Engineer: How does a nanobody grip a largely helical surface where aspartates and arginines, which favor water, lie among nonpolar side chains? The target is a bacterial HTH tetR-type domain-containing protein.

Target sequence: MGRKPTITRETLLDAAEAIVRAEGPQGLTIDQLAKAAGISKGGVQYSFASKDALVKALVDRWTDRFDQMLEPDRAASPAEFVRRYIAALRSSQNAMDAKMAGLMIAYIQNPENLSQTRAWYRSIFDRLSGDAPEAEAARVAFLAVEGLFLMQIIGLSEDGIPSSLLDDVERVLSRLLDRPL

Starting nanobody: DVQLVESGGGLVQPGGSLRLSCAASGRTSRISNAGWFRQAPGKAREFVVAIVGDVVFTDAVSLEGRFTISRDNAKNTVYLQINSLRPEDTAVYYCASSTRLSPARAGEPDYYSYWGQGTLVTVSS

This is the structural model for those sequences.
């Protein structure tokens, strides 16, 4: 008599993110995920047939979460878009953690695993395009925030992304918009 | 709002090729996240291929590499190259565009906010 698994796909992805955060991307295996989730290897494979499928799902999840929070079909200026992005980072630790885990995986994985992450960044830079001083300021502010993620990923920062540095980015952006060059 | 206009449809013989165009205009949006769908007579609209950023998404097994999407940012135009045309490729082809950033659901019609009116491709039998 078989017993129906009670663990959800979302619960497995949460556990996978926690493993990446605690042990780095090299610690993420189907066996380690099964152990962390308290189920068999076959139970994990029911949801994710391979590590590649698991990694893809992690990237899909974090990019989709930001897509939902940013609501990009609104007519927002580049600066308004970046302010919404910073607000999203402040308002959702789950979204920040998911992105951090996904970027850690992408940094270490081969270029084929980067395609969806690259598509997300390309879409944002297209949204921030233009020669106007506002668009320039927005691109610089966005890159500064992404620099904070990179410093965390490569081990130059151990405490996550400090809210005080996000405050600095937002204040500088506001000053540039008040005094366009 | 983005306005999408497809062109390039017509009557072709089996084995032929056709290049469909989708020109976008509107306020400030570039056509960067776009897809092609098709609807054969009496059938549901089906996904053909999409481009999100610089990455292509397709149900490639069913199409066997005969459908190629490309984008020309300078002309704000997306193309669908259809090669080795078969009678079952006869359909109205629709261009669609999305303002969403994530590629995760690019094969789903609800992902797209803007749709063209369609261009008819007829492959003679």
């Amino acid at each position: 008599m078989g017993r129906k698994p009670t663990i959800t796909r979302e619960t497995l992805l949460d556990a996978a993110e926690a493993i990446v955060r605690a042990e780095g991307p090299q610690g993420l295996t189907i066996d380690q995920l099964a152990k962390a989730a308290g189920i068999s290897k076959g139970g994990v494979q029911y949801s994710f047939a391979s590590k590649d499928a698991l990694v893809k799902a992690l990237v899909d999840r974090w990019t989709d979460r930001f897509d939902q929070m940013l609501e990009p079909d609104r007519a927002a200026s580049p600066a308004e878009f970046v302010r919404r992005y910073i607000a999203a980072l402040r308002s959702s630790q789950n979204a920040m953690d998911a992105k951090m885990a996904g970027l850690m995986i992408a940094y270490i994985q081969n270029p084929e695993n980067l395609s969806q992450t690259r598509a997300w960044y390309r879409s944002i830079f297209d949204r921030l395009s233009g020669d106007a001083p506002e668009a320039e300021a927005a691109r610089v502010a966005f890159l500064a925030v992404e620099g904070l993620f990179l410093m965390q990923i490569i081990g130059l920062s151990e405490d996550g992304i400090p809210s005080s540095l996000l405050d600095d980015v937002e204040r500088v952006l506001s000053r540039l918009l008040d005094r366009p060059l | 709002d983005v306005q999408l206009v497809e062109s390039g449809g017509g009557l072709v013989q089996p084995g032929g090729s056709l290049r469909l165009s989708c020109a976008a205009s509107g306020r400030t949006s570039r056509i960067s996240n776009a897809g092609w769908f098709r609807q054969a007579p009496g059938k549901a609209r089906e996904f053909v291929v999409a481009i999100v950023g610089d990455v292509v998404f397709t149900d490639a097994v069913s199409l066997e590499g005969r459908f190629t999407i490309s984008r020309d940012n300078a002309k704000n135009t997306v193309y669908l190259q259809i090669n080795s045309l078969r009678p079952e490729d006869t359909a109205v082809y629709y261009c669609a565009s999305s303002t969403r950033l994530s590629p995760a659901r690019a094969g789903e019609p609800d992902y797209y906010s803007y749709w063209g009116q369609g261009t008819l491709v007829t492959v003679s039998s």

Analyst: Every structure and binding effect here is predicted, and none is measured. Numbering is sequential along each chain, with no antibody scheme. Mutations are always in the binder, and the residues it touches are the target's.

Engineer: What does valine 55 to isoleucine do? In CDR2, Val55 rests against the target's Ser115 and Ala119.

Analyst: Predicted affinity falls, so the starting design remains the incumbent. No reliable pose emerges to explain why one extra carbon hurts.

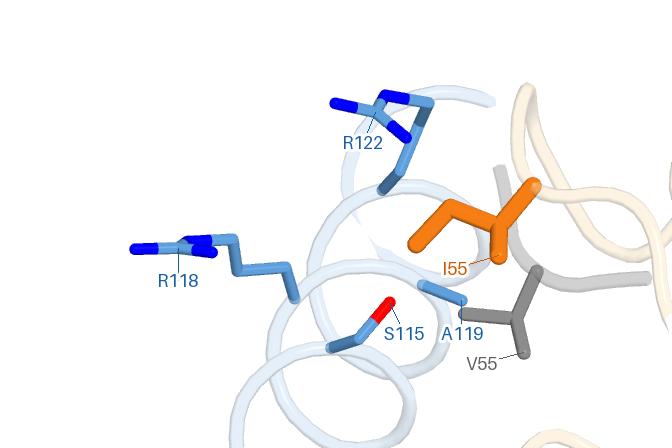
Valine 55 to isoleucine near target Ser115 and Ala119, with the old side chain gray, the new orange and target residues blue. Throughout, dashed lines are the polar contacts of just the one model drawn; a bond that most other predictions lack is treated as absent in the text.

Engineer: What about arginine 30 to lysine, arginine 100 to lysine and proline 103 to glycine? Arg30 in CDR1 grazes Asp126 and Ser129, while in CDR3 Arg100 meets Asp67 and Pro103 meets Gln116.

Analyst: This mutant comes out behind in the prediction, with its placement uncertain. Glycine may loosen CDR3, but no mutation is isolated.

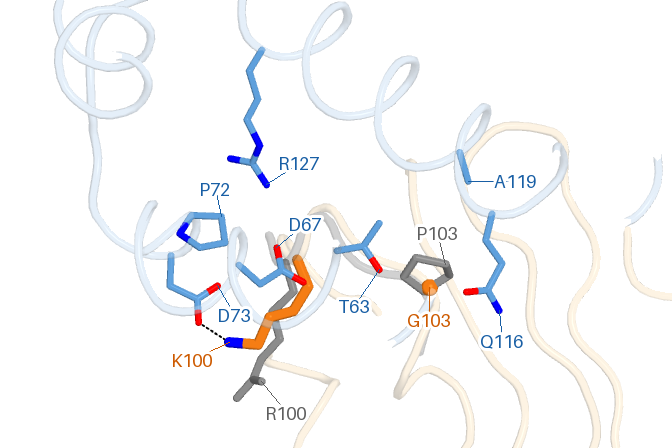
Arginine 100 to lysine and proline 103 to glycine, with target Asp67 and Gln116.

Engineer: And arginine 30 to leucine, aspartate 54 to glycine and threonine 99 to phenylalanine? Arg30 has those light contacts, Asp54 in CDR2 forms a salt bridge with Arg122, and Thr99 in CDR3 touches Asp73.

Analyst: Predicted affinity rises, and all three carry forward. Leu30 has no steady partner, Gly54 only brushes Arg122, Phe99 lies against Asp73, and binder Leu101 gains packing on Trp120. Better packing may outweigh the lost salt bridge.

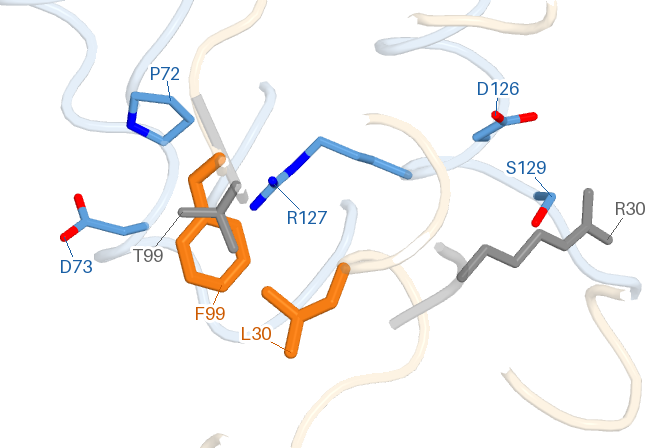
Threonine 99 to phenylalanine and arginine 30 to leucine, with target Asp73 and Asp126.

Engineer: Take glycine 53 to serine, alanine 104 to serine and proline 109 to glutamate. Gly53 in CDR2 skims Ala119, Arg122 and Ser123. In CDR3, Ala104 touches Asp60 and Pro109 has no lasting contact.

Analyst: The predicted effect is strongly negative. Without a dependable pose, contacts offer no explanation.

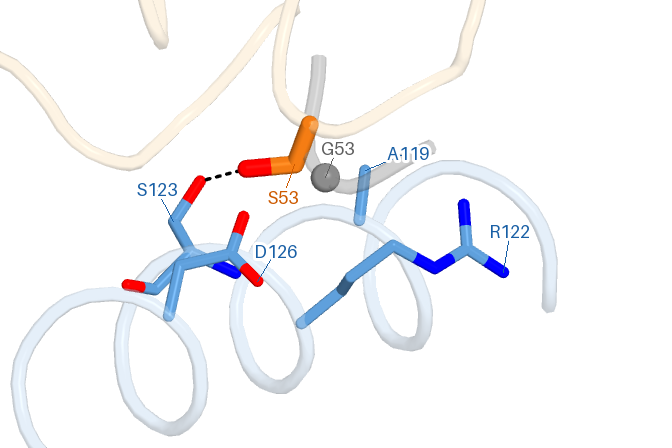
Glycine 53 to serine beside target Ala119, Arg122 and Ser123.

Engineer: What does alanine 104 to serine do alone, where Ala104 meets Asp60?

Analyst: Predicted affinity falls sharply, and no convincing complex forms. Perhaps the hydroxyl sheds water without gaining enough contact in return.

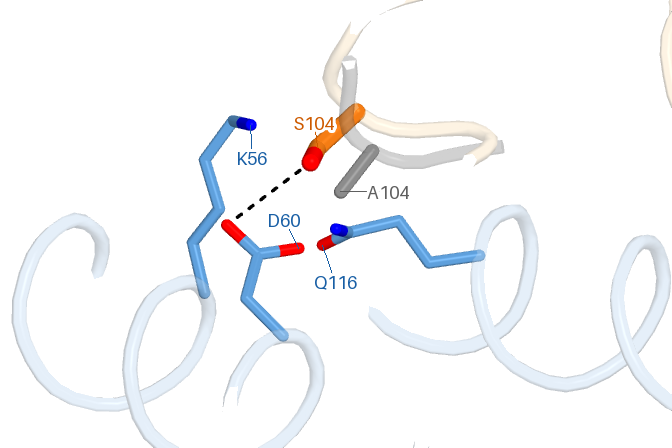
Alanine 104 to serine near target Lys56, Asp60 and Gln116.

Engineer: And glycine 53 to serine alone, where Gly53 skims Ala119, Arg122 and Ser123?

Analyst: It too is predicted to impair binding greatly. The pose is unresolved, but the loop may need glycine's small size or backbone freedom.

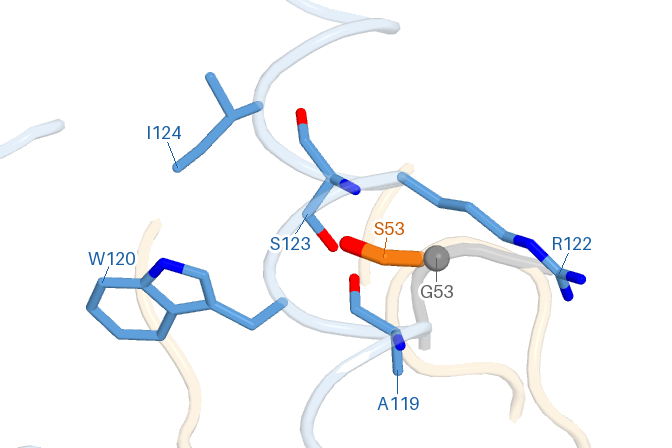
Glycine 53 to serine, laid onto the earlier pose near target Ala119 and Ser123.

Engineer: Consider arginine 27 to phenylalanine, serine 32 to glutamate and arginine 100 to lysine. In CDR1, Arg27 hydrogen-bonds to the backbone of Asp73 and Ala75, near the like-charged Arg127, and Ser32 touches Asp126. Arg100 now grazes Asp67 and Gln68.

Analyst: The mutant comes out far behind in the prediction and cannot be placed reliably. Lost hydrogen bonds or repulsion between glutamate and target Asp126 could contribute.

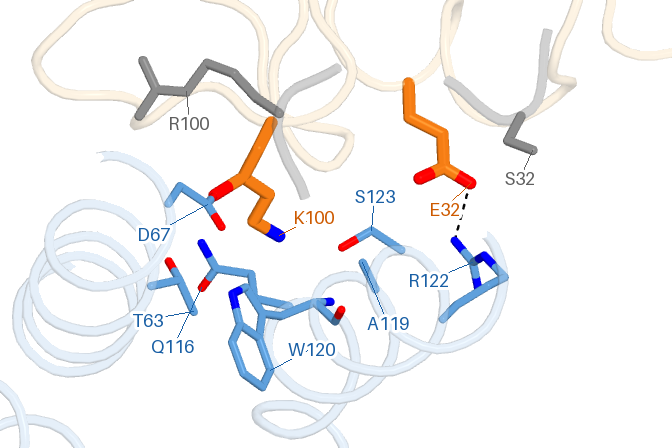
Arginine 100 to lysine and serine 32 to glutamate, with target Asp67, Trp120 and Ser123.

Engineer: How about asparagine 33 to alanine, alanine 34 to threonine and valine 55 to isoleucine? In CDR1, Asn33 hydrogen-bonds to Ser123 and Ala34 has no steady partner. Val55 touches Ala119.

Analyst: Predicted affinity rises greatly, making this the incumbent. Ile55 spans Ser115, Arg118, Ala119 and Arg122, binder Val52 gains Ala119, and neither Ala33 nor Thr34 holds a target contact. Since isoleucine alone hurts the starting design, its value probably depends on its surroundings, which these CDR1 mutations or the earlier Gly54 may reshape.

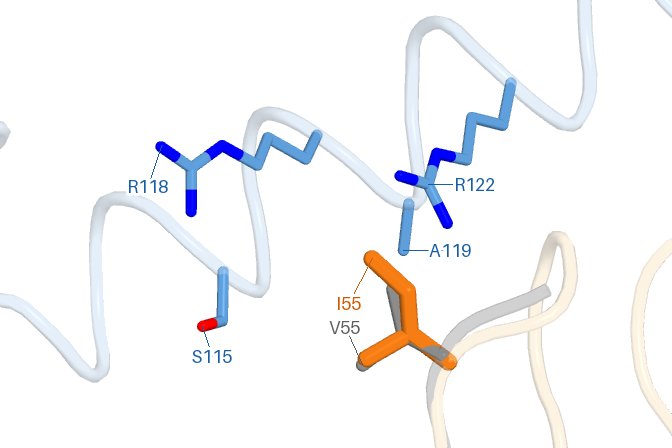
Valine 55 to isoleucine beside target Ser115, Arg118, Ala119 and Arg122.

Engineer: What of leucine 30 to lysine, phenylalanine 99 to methionine and proline 103 to valine? Leu30 now meets Arg127 through packing and a backbone hydrogen bond, Phe99 touches Asp73, and Pro103 touches Gln116 and Ala119.

Analyst: The predicted effect is strongly negative, with no trustworthy pose. Lysine may repel target Arg127, or CDR3 may miss proline's rigidity.

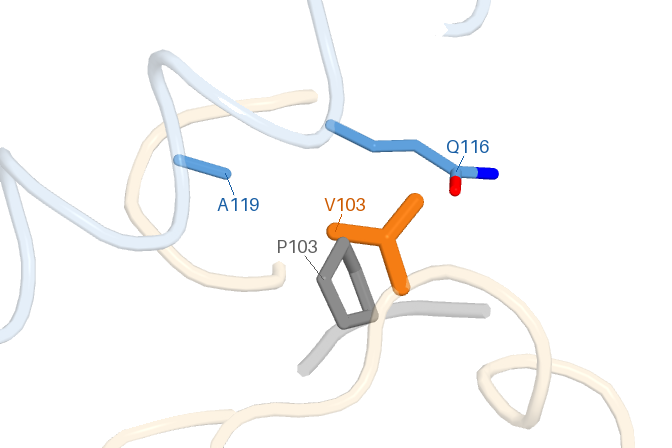
Proline 103 to valine, laid onto the earlier pose near target Gln116 and Ala119.

Engineer: And alanine 104 to histidine? Ala104 still rests on Asp60.

Analyst: This is predicted to improve binding and joins the incumbent. His104 lies against Asp60, Asp64 and Gln116 and hydrogen-bonds to Asp64. Binder Leu101 gains a backbone hydrogen bond to Trp120, Pro103 reaches Trp120 and Arg100 meets Asp67, though Ser102 loses its backbone bond to Asp67. The ring plausibly combines a hydrogen-bond donor with packing surface that serine lacks.

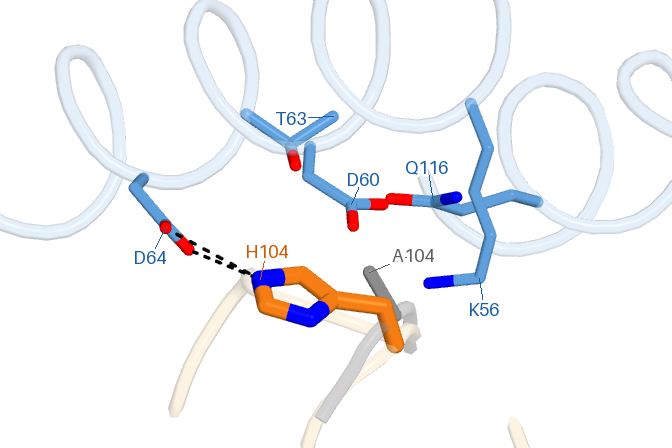
Alanine 104 to histidine near target Asp60, Asp64 and Gln116.

Engineer: Take serine 29 to phenylalanine, valine 52 to isoleucine and arginine 105 to tyrosine. Ser29 in CDR1 brushes Asp126 and Arg127, Val52 in CDR2 touches Ala119, and Arg105 in CDR3 grazes Asp64.

Analyst: Predicted affinity falls. Phe29 reaches Ala76, Ile52 keeps Ala119 and Tyr105 hydrogen-bonds to Asp64. However, binder Pro103 leaves Ala119 and Trp120, and Leu101 trades its Trp120 hydrogen bond for packing. The added bulk may unsettle CDR3.

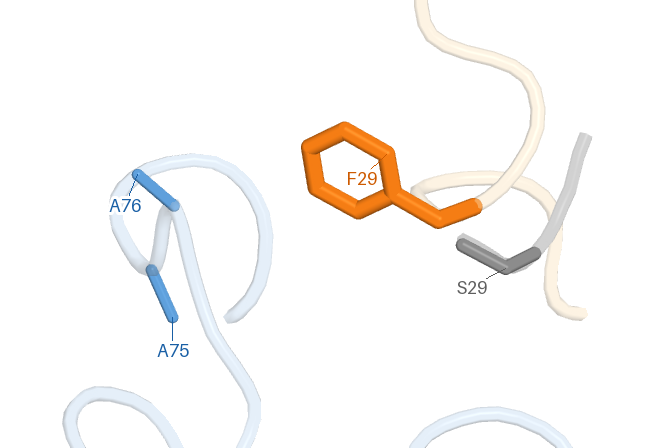
Serine 29 to phenylalanine beside target Ala75 and Ala76.

Engineer: What about arginine 27 to leucine, isoleucine 55 to tryptophan and phenylalanine 99 to glutamine? Arg27 skims Asp73 and Ala75, Ile55 covers Arg118, Ala119 and Arg122, and Phe99 meets Asp73.

Analyst: Together they come out far behind in the prediction. No pose is convincing, though tryptophan may be too large to sit against that helix.

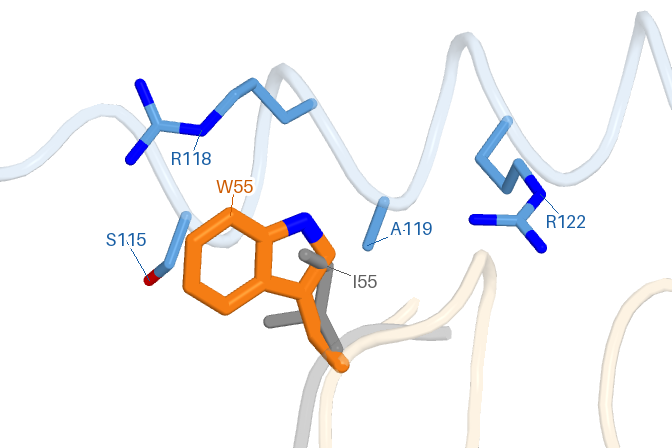
Isoleucine 55 to tryptophan near target Arg118, Ala119 and Arg122.

Engineer: Consider leucine 30 to tyrosine, arginine 100 to leucine and histidine 104 to glycine. Leu30 touches Arg127, Arg100 forms a salt bridge with Asp67, and His104 meets Asp60, Asp64 and Gln116.

Analyst: Predicted affinity falls steeply. The pose shifts, none of the new residues holds a contact, and binder Leu101 loses Phe81 and its bond to Trp120. Removing two partners of the acidic helix probably contributes.

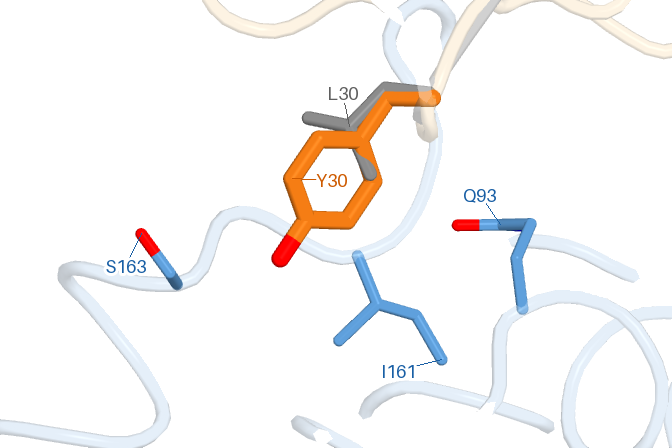
Leucine 30 to tyrosine, with the old binder laid onto the new pose and target Gln93, Ile161 and Ser163 drawn.

Engineer: And serine 29 to threonine, valine 52 to alanine and phenylalanine 99 to leucine? Ser29 brushes Asp126 and Arg127, Val52 touches Ala119, and Phe99 touches Asp73.

Analyst: The predicted effect is negative. Thr29 and Leu99 keep those contacts, and binder Arg100 adds a salt bridge with Asp73. But Ala52 scarcely reaches Ala119, binder Phe57 and Pro103 leave it, and Ile55 loses Arg122. Thinner packing on this helix is a likely cost.

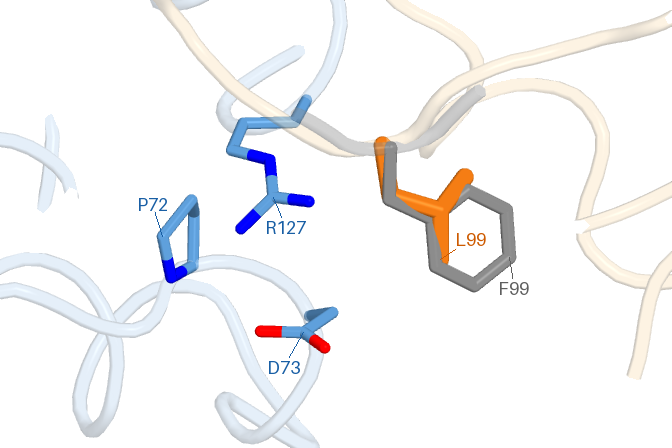
Phenylalanine 99 to leucine near target Pro72, Asp73 and Arg127.

Engineer: What does histidine 104 to tyrosine do? His104 touches Asp60 and Gln116 and hydrogen-bonds to Asp64.

Analyst: It is predicted to impair binding. Tyr104 lies against Asp60 and Asp64 without the hydrogen bond or the Gln116 contact, and binder Arg100 loses its Asp67 salt bridge. A ring alone apparently cannot reproduce histidine's fit.

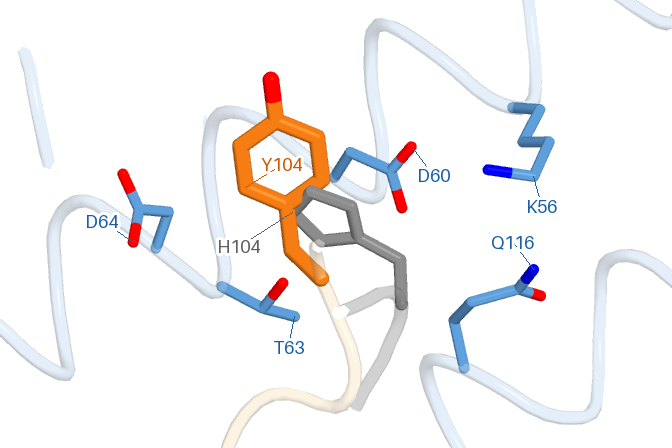
Histidine 104 to tyrosine beside target Asp60, Asp64 and Gln116.

Engineer: How about leucine 30 to glycine, glycine 53 to serine and histidine 104 to serine? Leu30 touches Arg127, Gly53 skims the helix around Ser123, and His104 meets Asp60, Asp64 and Gln116.

Analyst: This mutant comes out far behind in the prediction. Gly30 only grazes Arg127, while Ser53 hydrogen-bonds to Ser123 and Ser104 to Asp64. Binder Val52 and Phe57 lose Ala119, and Ile55 loses Arg122, suggesting that the serines' bonds cannot repay the lost packing.

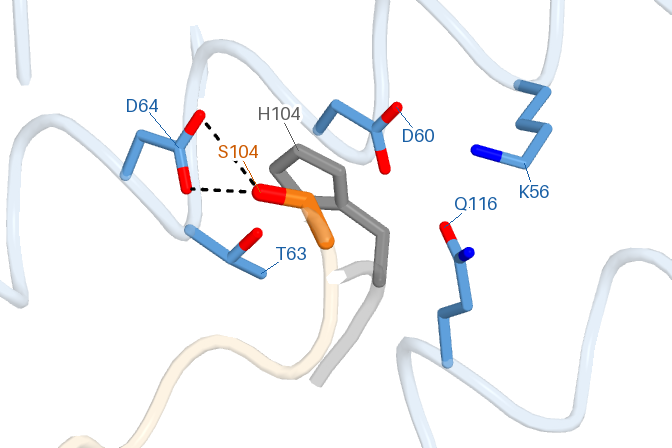
Histidine 104 to serine near target Asp60, Asp64 and Gln116.

Engineer: And proline 103 to glutamate? Pro103 sits among Thr63, Gln116, Ala119 and Trp120.

Analyst: Predicted affinity falls sharply. Glu103 keeps only Gln116, and binder Leu101 loses its bond to Trp120. A flexible, charged side chain probably suits this partly nonpolar spot poorly.

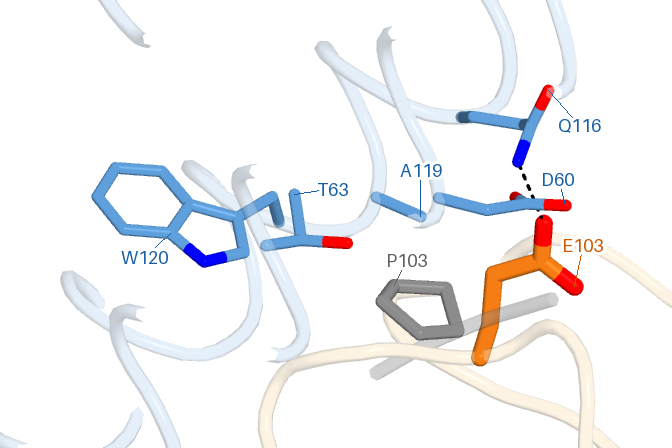
Proline 103 to glutamate with target Thr63, Gln116, Ala119 and Trp120.

Engineer: What of serine 29 to glutamate, phenylalanine 57 to tyrosine and serine 102 to glutamate? Ser29 brushes Asp126 and Arg127, Phe57 in CDR2 covers Gln116 and Ala119, and Ser102 in CDR3 hydrogen-bonds to Asp64.

Analyst: The predicted effect is strongly negative, and the pose is uncertain. Repulsion between Glu102 and the target's Asp64 and Asp67 is one possible cause.

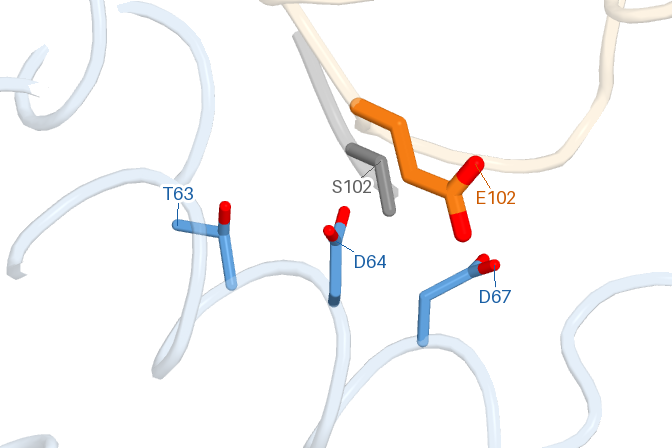
Serine 102 to glutamate, laid onto the earlier pose near target Thr63, Asp64 and Asp67.

Engineer: Which design is best overall?

Analyst: The incumbent carrying Leu30, Ala33, Thr34, Gly54, Ile55, Phe99 and His104 comes out far ahead of the start in the prediction, with a confidently modelled interface.

Its sequence: DVQLVESGGGLVQPGGSLRLSCAASGRTSLISATGWFRQAPGKAREFVVAIVGGIVFTDAVSLEGRFTISRDNAKNTVYLQINSLRPEDTAVYYCASSFRLSPHRAGEPDYYSYWGQGTLVTVSS

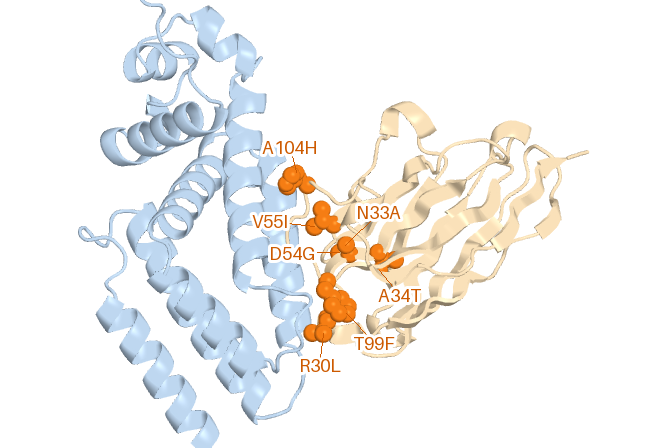
The whole final complex, with the target pale blue, the binder pale orange and side chains that differ from the start as orange spheres.

Engineer: So what does this target want from a binder?

Analyst: The predictions favor nonpolar packing bordered by partners for the aspartates. Binder Val52, Ile55 and Phe57 cover the helix around Ala119, although isoleucine is favored only alongside other mutations. Leu101 lies against Pro72, Phe81 and Ile124 while its backbone bonds to Asp67 and Trp120, and compact Pro103 fits beside Trp120. Leu30 and Phe99 add packing on Arg127 and Asp73.

For the acidic residues, the predictions favor His104, which both packs and hydrogen-bonds at Asp64. Binder Ser102 also bonds to Asp64, Arg100 pairs with Asp67, and framework Arg71 pairs with Asp126, though none of those three is varied alone.

Single mutations argue against serine at binder position 53, glutamate at 103, and serine or tyrosine at 104. Combined mutations suggest, less firmly, avoiding acidic side chains facing the target's aspartates, and any new contact that costs packing around its Ala119 and Trp120.